# Substitutions in an antibody Fv against the molybdopterin synthase sulfur carrier subunit

Target sequence: MRIKVLFFAKSREVAGLSEQVFELADGGNTEDLLHQIISAHPGLENVMKSCVFAVNQEYVRPCDKEPLKEGDEVAIIPPLSGG

Starting Fv: VH: EVKLEESGGGLVQPGGSMKLSCAASGFTIEYNPIDWVRQSPEKGLEWVAEIRDQENGYAIHYAESVKGRFTVSRDDSKSSVYLQMNSLRAEDTGIYYCSGYGLKYWGQGTLVTVSA VL: QVVLTQSPGIMSASPGEKVTITCSASSSVDAIYWFQQKPGTSPKLWIYSTFRLISGVPARFRGSGSGTSYSLTISRMEAEDAATYYCQQRDDNTKTFGGGTKLEIK

Modelled complex:
């Protein structure tokens, strides 16, 4: 299944892209997607420690293992700096 | 179901050449980087090369030990990646794996033996 | 290039025992990845991004560390955990492995 990822702020600067399509194995979830994002962009290792996902505009943590489906859009949401 | 299958291994003399193939099924490699990793009793696991997907400009990286001798390539229409190995040395002997999804899925490996 | 040194090279543990395997890097890295391999099988990615367990990996496994010092810990050894474990770094688009730690069950 194919997932569209949108990069913002620091994640966009590091990735060098505003968006990217990833292919996950069937039955993949948000944790599998995180692994693929970091594998494609090793420079995101530290950035992704504090980011969350917005899956079709709903906030999810990667560790929630939220199921994904063909054509889902996932945004990388940076944390609020300083609170 | 994600599957990777290596082929093309065998016996080759030092200084010889060999081409390995990696066929992927259950996913398309168009959006996936593919890595080659080899294993020997003496060295354990040794990363050899990667070739990245189209959205990462098909960037290619090699381990220092194989630079100038090995060439990786891909054919997305055939869901295949290749490793051309030239000027082979005894130290290149090992089981060669291809791996996808950031080294999550591995084939069964193909044995390459470089011996006189 | 980054060199990874694993310690110990070989160890044994009794069922229920806490196990710690270390991975030292020659220079600072952003993360360490861990692989498990049993005889006659391909390696399996076990822990990614230092502490994140691959789906299906038992919760008794933990990854930790930063900079040049990383570890894999099993809180309570089980017979199925006997395997060889490799650490790996992925900085600078190179992906070097450590030499491996063979973990045996007593």
């Amino acid at each position: 299944m194919r997932i569209k990822v949108l990069f913002f702020a620091k994640s966009r600067e590091v990735a060098g892209l505003s968006e990217q399509v990833f292919e996950l194995a069937d039955g993949g979830n948000t944790e599998d997607l995180l692994h693929q994002i970091i594998s494609a962009h090793p420079g995101l290792e530290n950035v992704m420690k504090s980011c969350v996902f917005a899956v079709n505009q709903e906030y999810v943590r990667p560790c929630d293992k939220e199921p994904l489906k063909e054509g889902d859009e996932v945004a990388i949401i940076p944390p609020l700096s300083g609170g | 179901e994600v599957k990777l299958e290596e082929s093309g291994g065998g016996l080759v003399q030092p200084g010889g050449s060999m081409k390995l193939s990696c066929a992927a099924s259950g996913f398309t490699i168009e959006y996936n980087p593919i890595d080659w990793v080899r294993q020997s009793p003496e060295k354990g696991l040794e990363w050899v090369a990667e070739i990245r997907d189209q959205e990462n400009g098909y960037a290619i990286h090699y381990a220092e030990s194989v630079k100038g001798r090995f060439t990786v390539s891909r054919d997305d229409s055939k869901s295949s990646v290749y490793l051309q190995m030239n000027s082979l040395r005894a130290e290149d002997t090992g089981i060669y794996y291809c791996s996808g999804y950031g080294l999550k899925y591995w084939g069964q490996g193909t044995l390459v033996t470089v011996s006189a | 290039q980054v060199v990874l040194t694993q310690s110990p090279g070989i160890m044994s543990a009794s069922p229920g025992e806490k196990v710690t395997i270390t991975c030292s890097a020659s220079s600072s890295v952003d993360a360490i990845y861990w692989f498990q391999q049993k005889p006659g099988t391909s390696p399996k990615l076990w822990i990614y991004s230092t502490f994140r367990l691959i789906s299906g990996v038992p919760a008794r496994f933990r990854g930790s560390g930063s900079g040049t010092s990383y570890s894999l810990t099993i809180s309570r050894m089980e017979a199925e955990d006997a395997a060889t474990y490799y650490c790996q770094q992925r900085d600078d688009n190179t992906k070097t492995f450590g030499g491996g730690t063979k973990l045996e069950i007593k």

The target was a eukaryotic molybdopterin synthase sulfur carrier subunit. Its site combined a strand and loop (Q20 to A25) with a helical surface (E31 to N46). VH covered the strand and reached the helical part, where VL sat.

Numbering is sequential along each chain, and antibody residues are labelled VH or VL. All structures and binding effects were computed, not measured, and may be mistaken.

## 1. VH N32Y

The first trial put tyrosine in place of VH N32, which only grazed target E23 and Q36 from CDR-H1. The modelled interaction got much weaker, and no reliable pose emerged. Tyrosine may have been too large for the space.

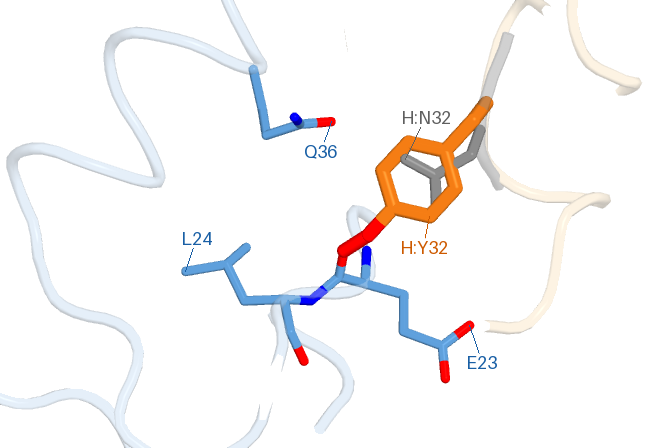
VH N32Y beside target E23, L24 and Q36, with the old side chain gray, the new one orange and target residues blue. These views use one predicted model apiece and draw its polar contacts as dashes; the text goes by what most predictions agree on, which may be fewer bonds.

## 2. VH Y31Q

VH Y31 in CDR-H1, which lay against target R2, V21 and E23, became glutamine. This was predicted to impair binding. The glutamine met a different patch, hydrogen bonding to target K10 and touching E13 and V14, while VH R52 and VH E55 lost their bonds to the target backbone. The ring probably helped hold VH in place on the strand.

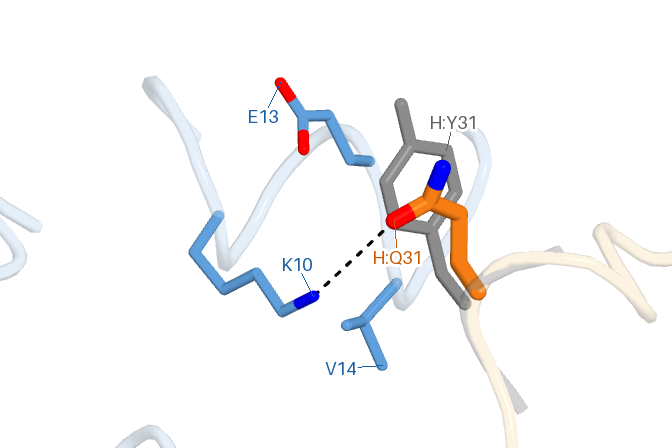
VH Y31Q near target K10, E13 and V14, with the old binder superimposed on the new pose.

## 3. VL R90G

In CDR-L3, glycine replaced VL R90, a hydrogen-bond partner of target S39. The variant was expected to be a far weaker binder and could not be placed with confidence. Besides removing that bond, glycine may have loosened the loop.

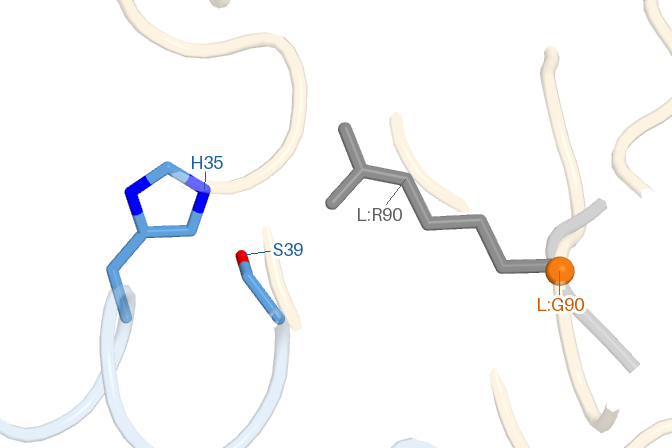
VL R90G overlaid on the earlier pose, with target H35 and S39.

## 4. VH Y105H

VH Y105 in CDR-H3 only brushed target A25 before its change to histidine. The substitution was predicted to impair binding severely, leaving no dependable pose. So marginal a contact does not explain the loss, though the tyrosine might have supported the loop itself.

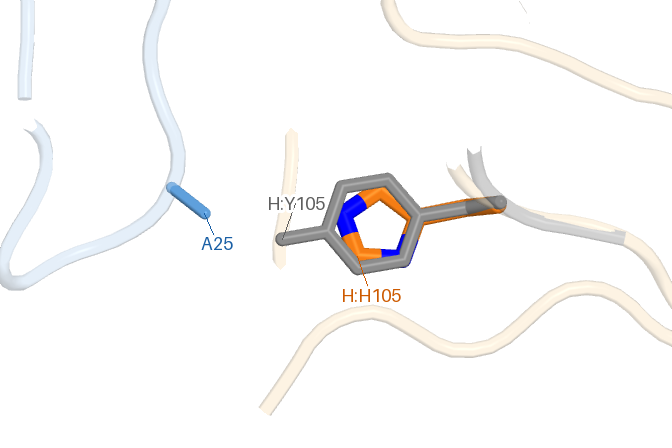
VH Y105H overlaid on the earlier pose, with target A25.

## 5. VL S49T

Threonine replaced VL S49, which hydrogen bonded to target E45 from CDR-L2. The modelled interaction became far weaker and its geometry uncertain. Threonine keeps the hydroxyl, so its extra methyl may have crowded the site or turned that hydroxyl away.

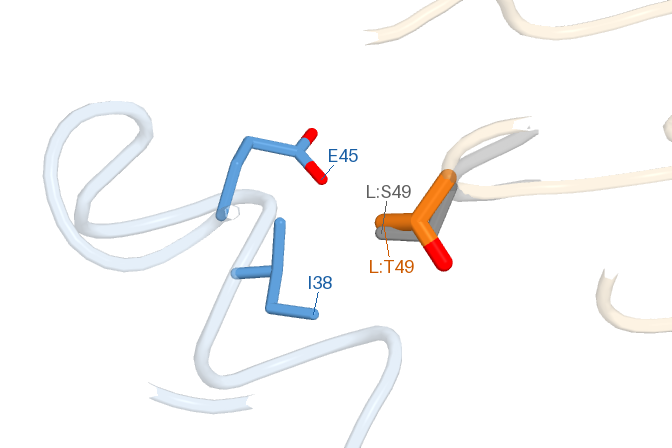
VL S49T overlaid on the earlier pose, with target I38 and E45.

## 6. VH Y101R

This trial put arginine at VH Y101 in CDR-H3. The tyrosine had rested on target E23, L24, A25 and Q36 and hydrogen bonded to the backbone of E23 and A25. The result was expected to be a much weaker binder. No trustworthy pose was found, plausibly because a flexible, charged chain could not reproduce the ring's broad contact.

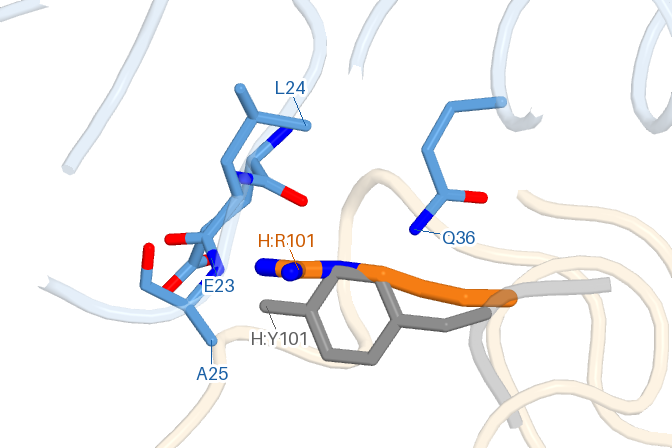
VH Y101R overlaid on the earlier pose, with target E23, L24, A25 and Q36.

## 7. VL Y48W

Framework residue VL Y48 became tryptophan. It had covered target E31, L34 and H35, with a hydrogen bond to the E31 backbone. The substitution was predicted to improve binding and entered the baseline.

Tryptophan covered the same residues without that bond, suggesting that a larger ring suited this helix better than a hydroxyl did. Elsewhere, VH N32 gained a hydrogen bond to target E23 and VL D30 settled against target N46. The bonds from VH G102 to target H35 and from VL R90 to target S39 disappeared.

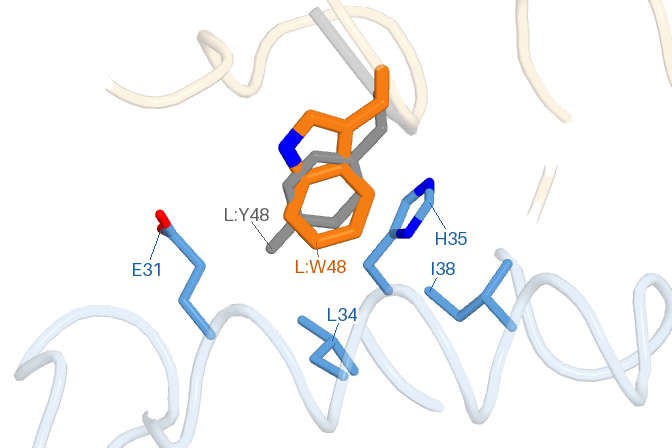
VL Y48W with target E31, L34, H35 and I38.

## 8. VL Y33M

Methionine was tried at VL Y33, a CDR-L1 residue that both leaned on target E45 and hydrogen bonded to it. Against the new baseline, the modelled interaction got much weaker, with no convincing placement. Methionine offers neither a ring nor a hydroxyl, which probably made it a poor partner for the glutamate.

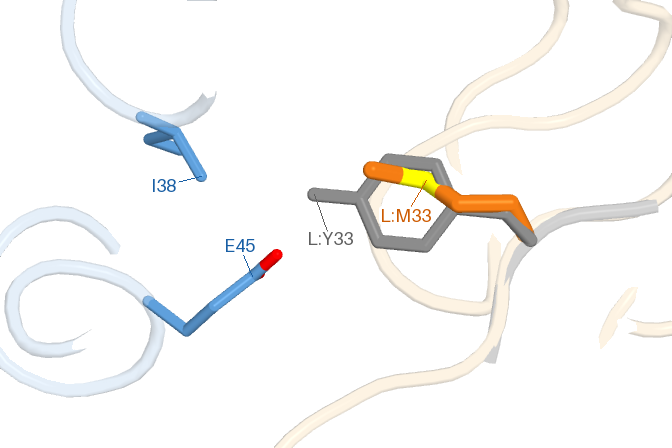
VL Y33M overlaid on the earlier pose, with target I38 and E45.

## 9. VL R52L

VL R52 in CDR-L2, which sat against target L34, was changed to leucine. This variant was expected to be a weaker binder. Leucine only skimmed target E31, and VH T28 lost its packing against target E23. Although hydrophobic, leucine apparently lacked the reach to meet target L34.

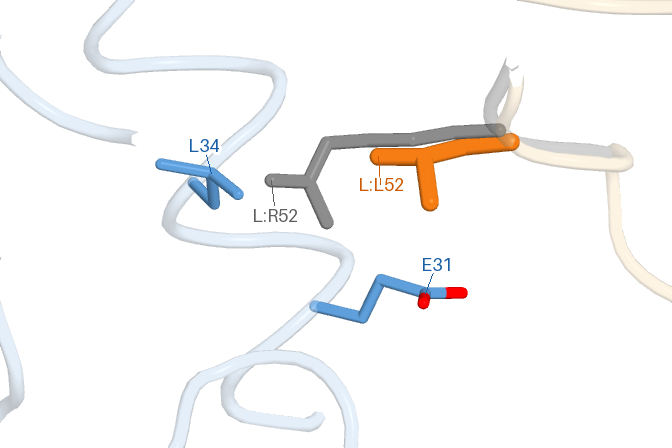
VL R52L with target E31 and L34.

## 10. VH G102H

Histidine replaced VH G102, which made faint contact with target H35, Q36 and S39 from CDR-H3. It was predicted to impair binding greatly, and the pose was unresolved. A bulky side chain may have been hard to fit so near the helix.

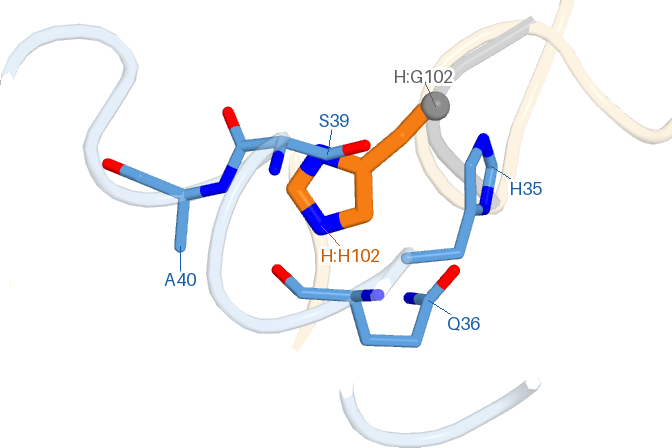
VH G102H overlaid on the earlier pose, with target H35, Q36, S39 and A40.

## 11. VH N32H

VH N32, by now hydrogen bonded to target E23 and Q36, became histidine. The modelled interaction got much stronger, and the substitution joined VL Y48W in the baseline.

Histidine gave up the bond to target Q36 but kept the one to E23 and also packed against that residue. VH G102 regained its backbone bond to target H35, while some packing by VH T28, VH Y101 and VL L45 was lost. A compact polar ring seemed to fit where the longer tyrosine had not.

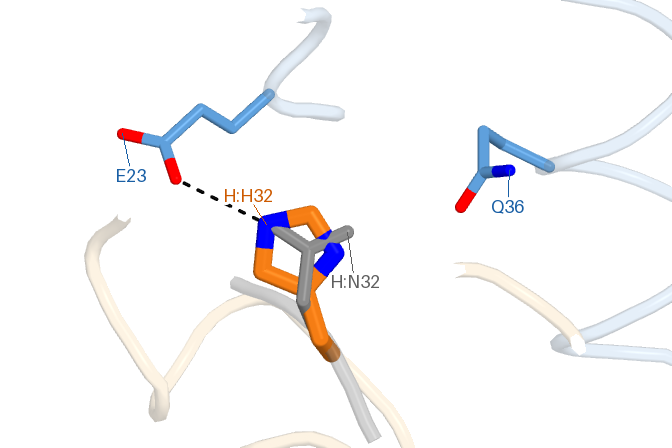
VH N32H with target E23 and Q36.

## 12. VL W48Y

VL W48, lying across target E31, L34 and H35, was returned to tyrosine. The reversion was predicted to impair binding, so tryptophan stayed. Tyrosine recovered its bond to the target E31 backbone and VL L45 met target H35 again, but VH D53 lost a bond to target Q20. The larger ring was thus preferred with either residue at VH 32, probably for its broader surface.

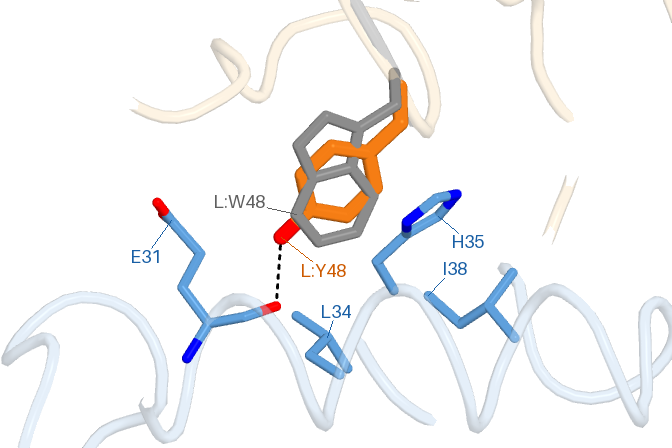
VL W48Y with target E31, L34, H35 and I38.

## 13. VL Y33R

Arginine took the place of VL Y33, still packed against and bonded to target E45. The variant was expected to be a far weaker binder. Arginine formed no salt bridge with the glutamate and merely grazed target S39. Together with the methionine result, this suggested that tyrosine's shape and hydroxyl mattered more than charge or hydrophobicity alone.

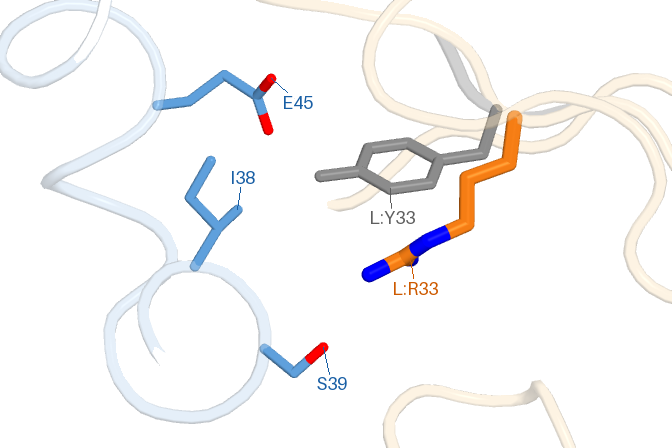
VL Y33R with target I38, S39 and E45.

## 14. VH E55Q

In CDR-H2, VH E55 rested on target Q20 and was swapped for glutamine. The modelled interaction grew stronger, making this the baseline.

Glutamine touched both target Q20 and V21 and hydrogen bonded to the V21 backbone. Its neutral amide can donate as well as accept a hydrogen bond, which may suit an exposed strand. VH R52 added packing against target A40 and VL R90 regained its bond to target S39, while VH D53 and VH G102 lost their bonds to target Q20 and H35, respectively.

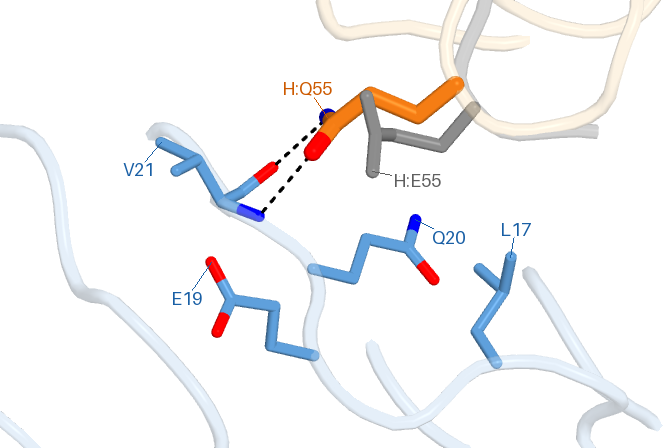
VH E55Q with target L17, E19, Q20 and V21.

## 15. VH G102H

Histidine was tried again at VH G102, which still only brushed target H35, Q36 and S39, now with VH N32H and VH E55Q present. It was predicted to impair binding, though less sharply than before. The ring pressed against target Q36, S39 and A40, but VH Y101 lost a backbone bond to target Q36 and VL Y33 lost its packing against target E45. The added bulk probably displaced more useful contacts.

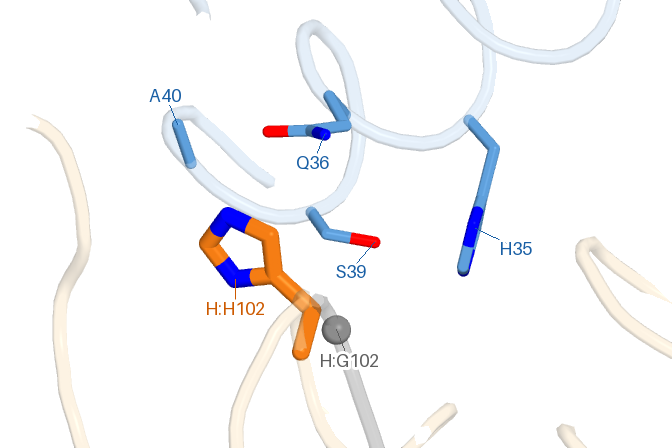
VH G102H with target H35, Q36, S39 and A40.

## 16. VL D30S

Serine replaced VL D30 in CDR-L1, which touched target E45 and N46 and hydrogen bonded to the latter. Predicted binding was essentially unchanged, and the baseline kept aspartate. Serine preserved the bond and the contact with target E45, so the negative charge appeared dispensable.

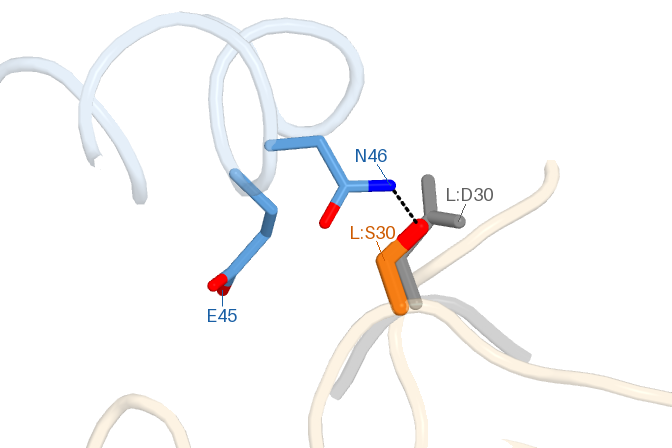
VL D30S with target E45 and N46.

## The resulting design and what the target wants

The best design carried VH N32H, VH E55Q and VL Y48W. It was expected to be a much stronger binder than the start, and its interface was modelled with confidence.

Final Fv: VH: EVKLEESGGGLVQPGGSMKLSCAASGFTIEYHPIDWVRQSPEKGLEWVAEIRDQQNGYAIHYAESVKGRFTVSRDDSKSSVYLQMNSLRAEDTGIYYCSGYGLKYWGQGTLVTVSA VL: QVVLTQSPGIMSASPGEKVTITCSASSSVDAIYWFQQKPGTSPKLWIWSTFRLISGVPARFRGSGSGTSYSLTISRMEAEDAATYYCQQRDDNTKTFGGGTKLEIK

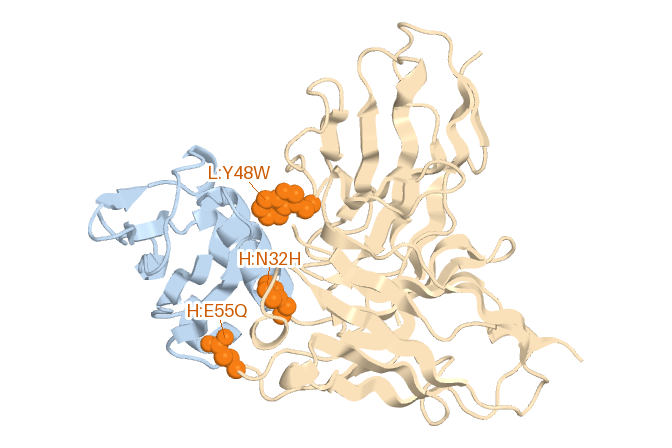
The final complex, with the target pale blue, the binder pale orange and the substituted side chains as orange spheres.

Along the target strand, the predictions favored rings and hydrogen-bond donors: tyrosines at VH 31 and VH 101, histidine at VH 32 against target E23, and glutamine at VH 55 beside the target V21 backbone.

On the helical surface, they favored tryptophan at VL 48 over target E31, L34 and H35, with the hydroxyls of VL Y33 and VL S49 meeting target E45. Arginine was preferred to the alternatives tried at VL 52 and VL 90, as was tyrosine at VH 105. VL 30 accepted either aspartate or serine.

The predictions argued against adding bulk at VH 102 or VL 49, placing a ring as large as tyrosine at VH 32, and trading the interface tyrosines for flexible side chains, even positively charged ones next to a target glutamate.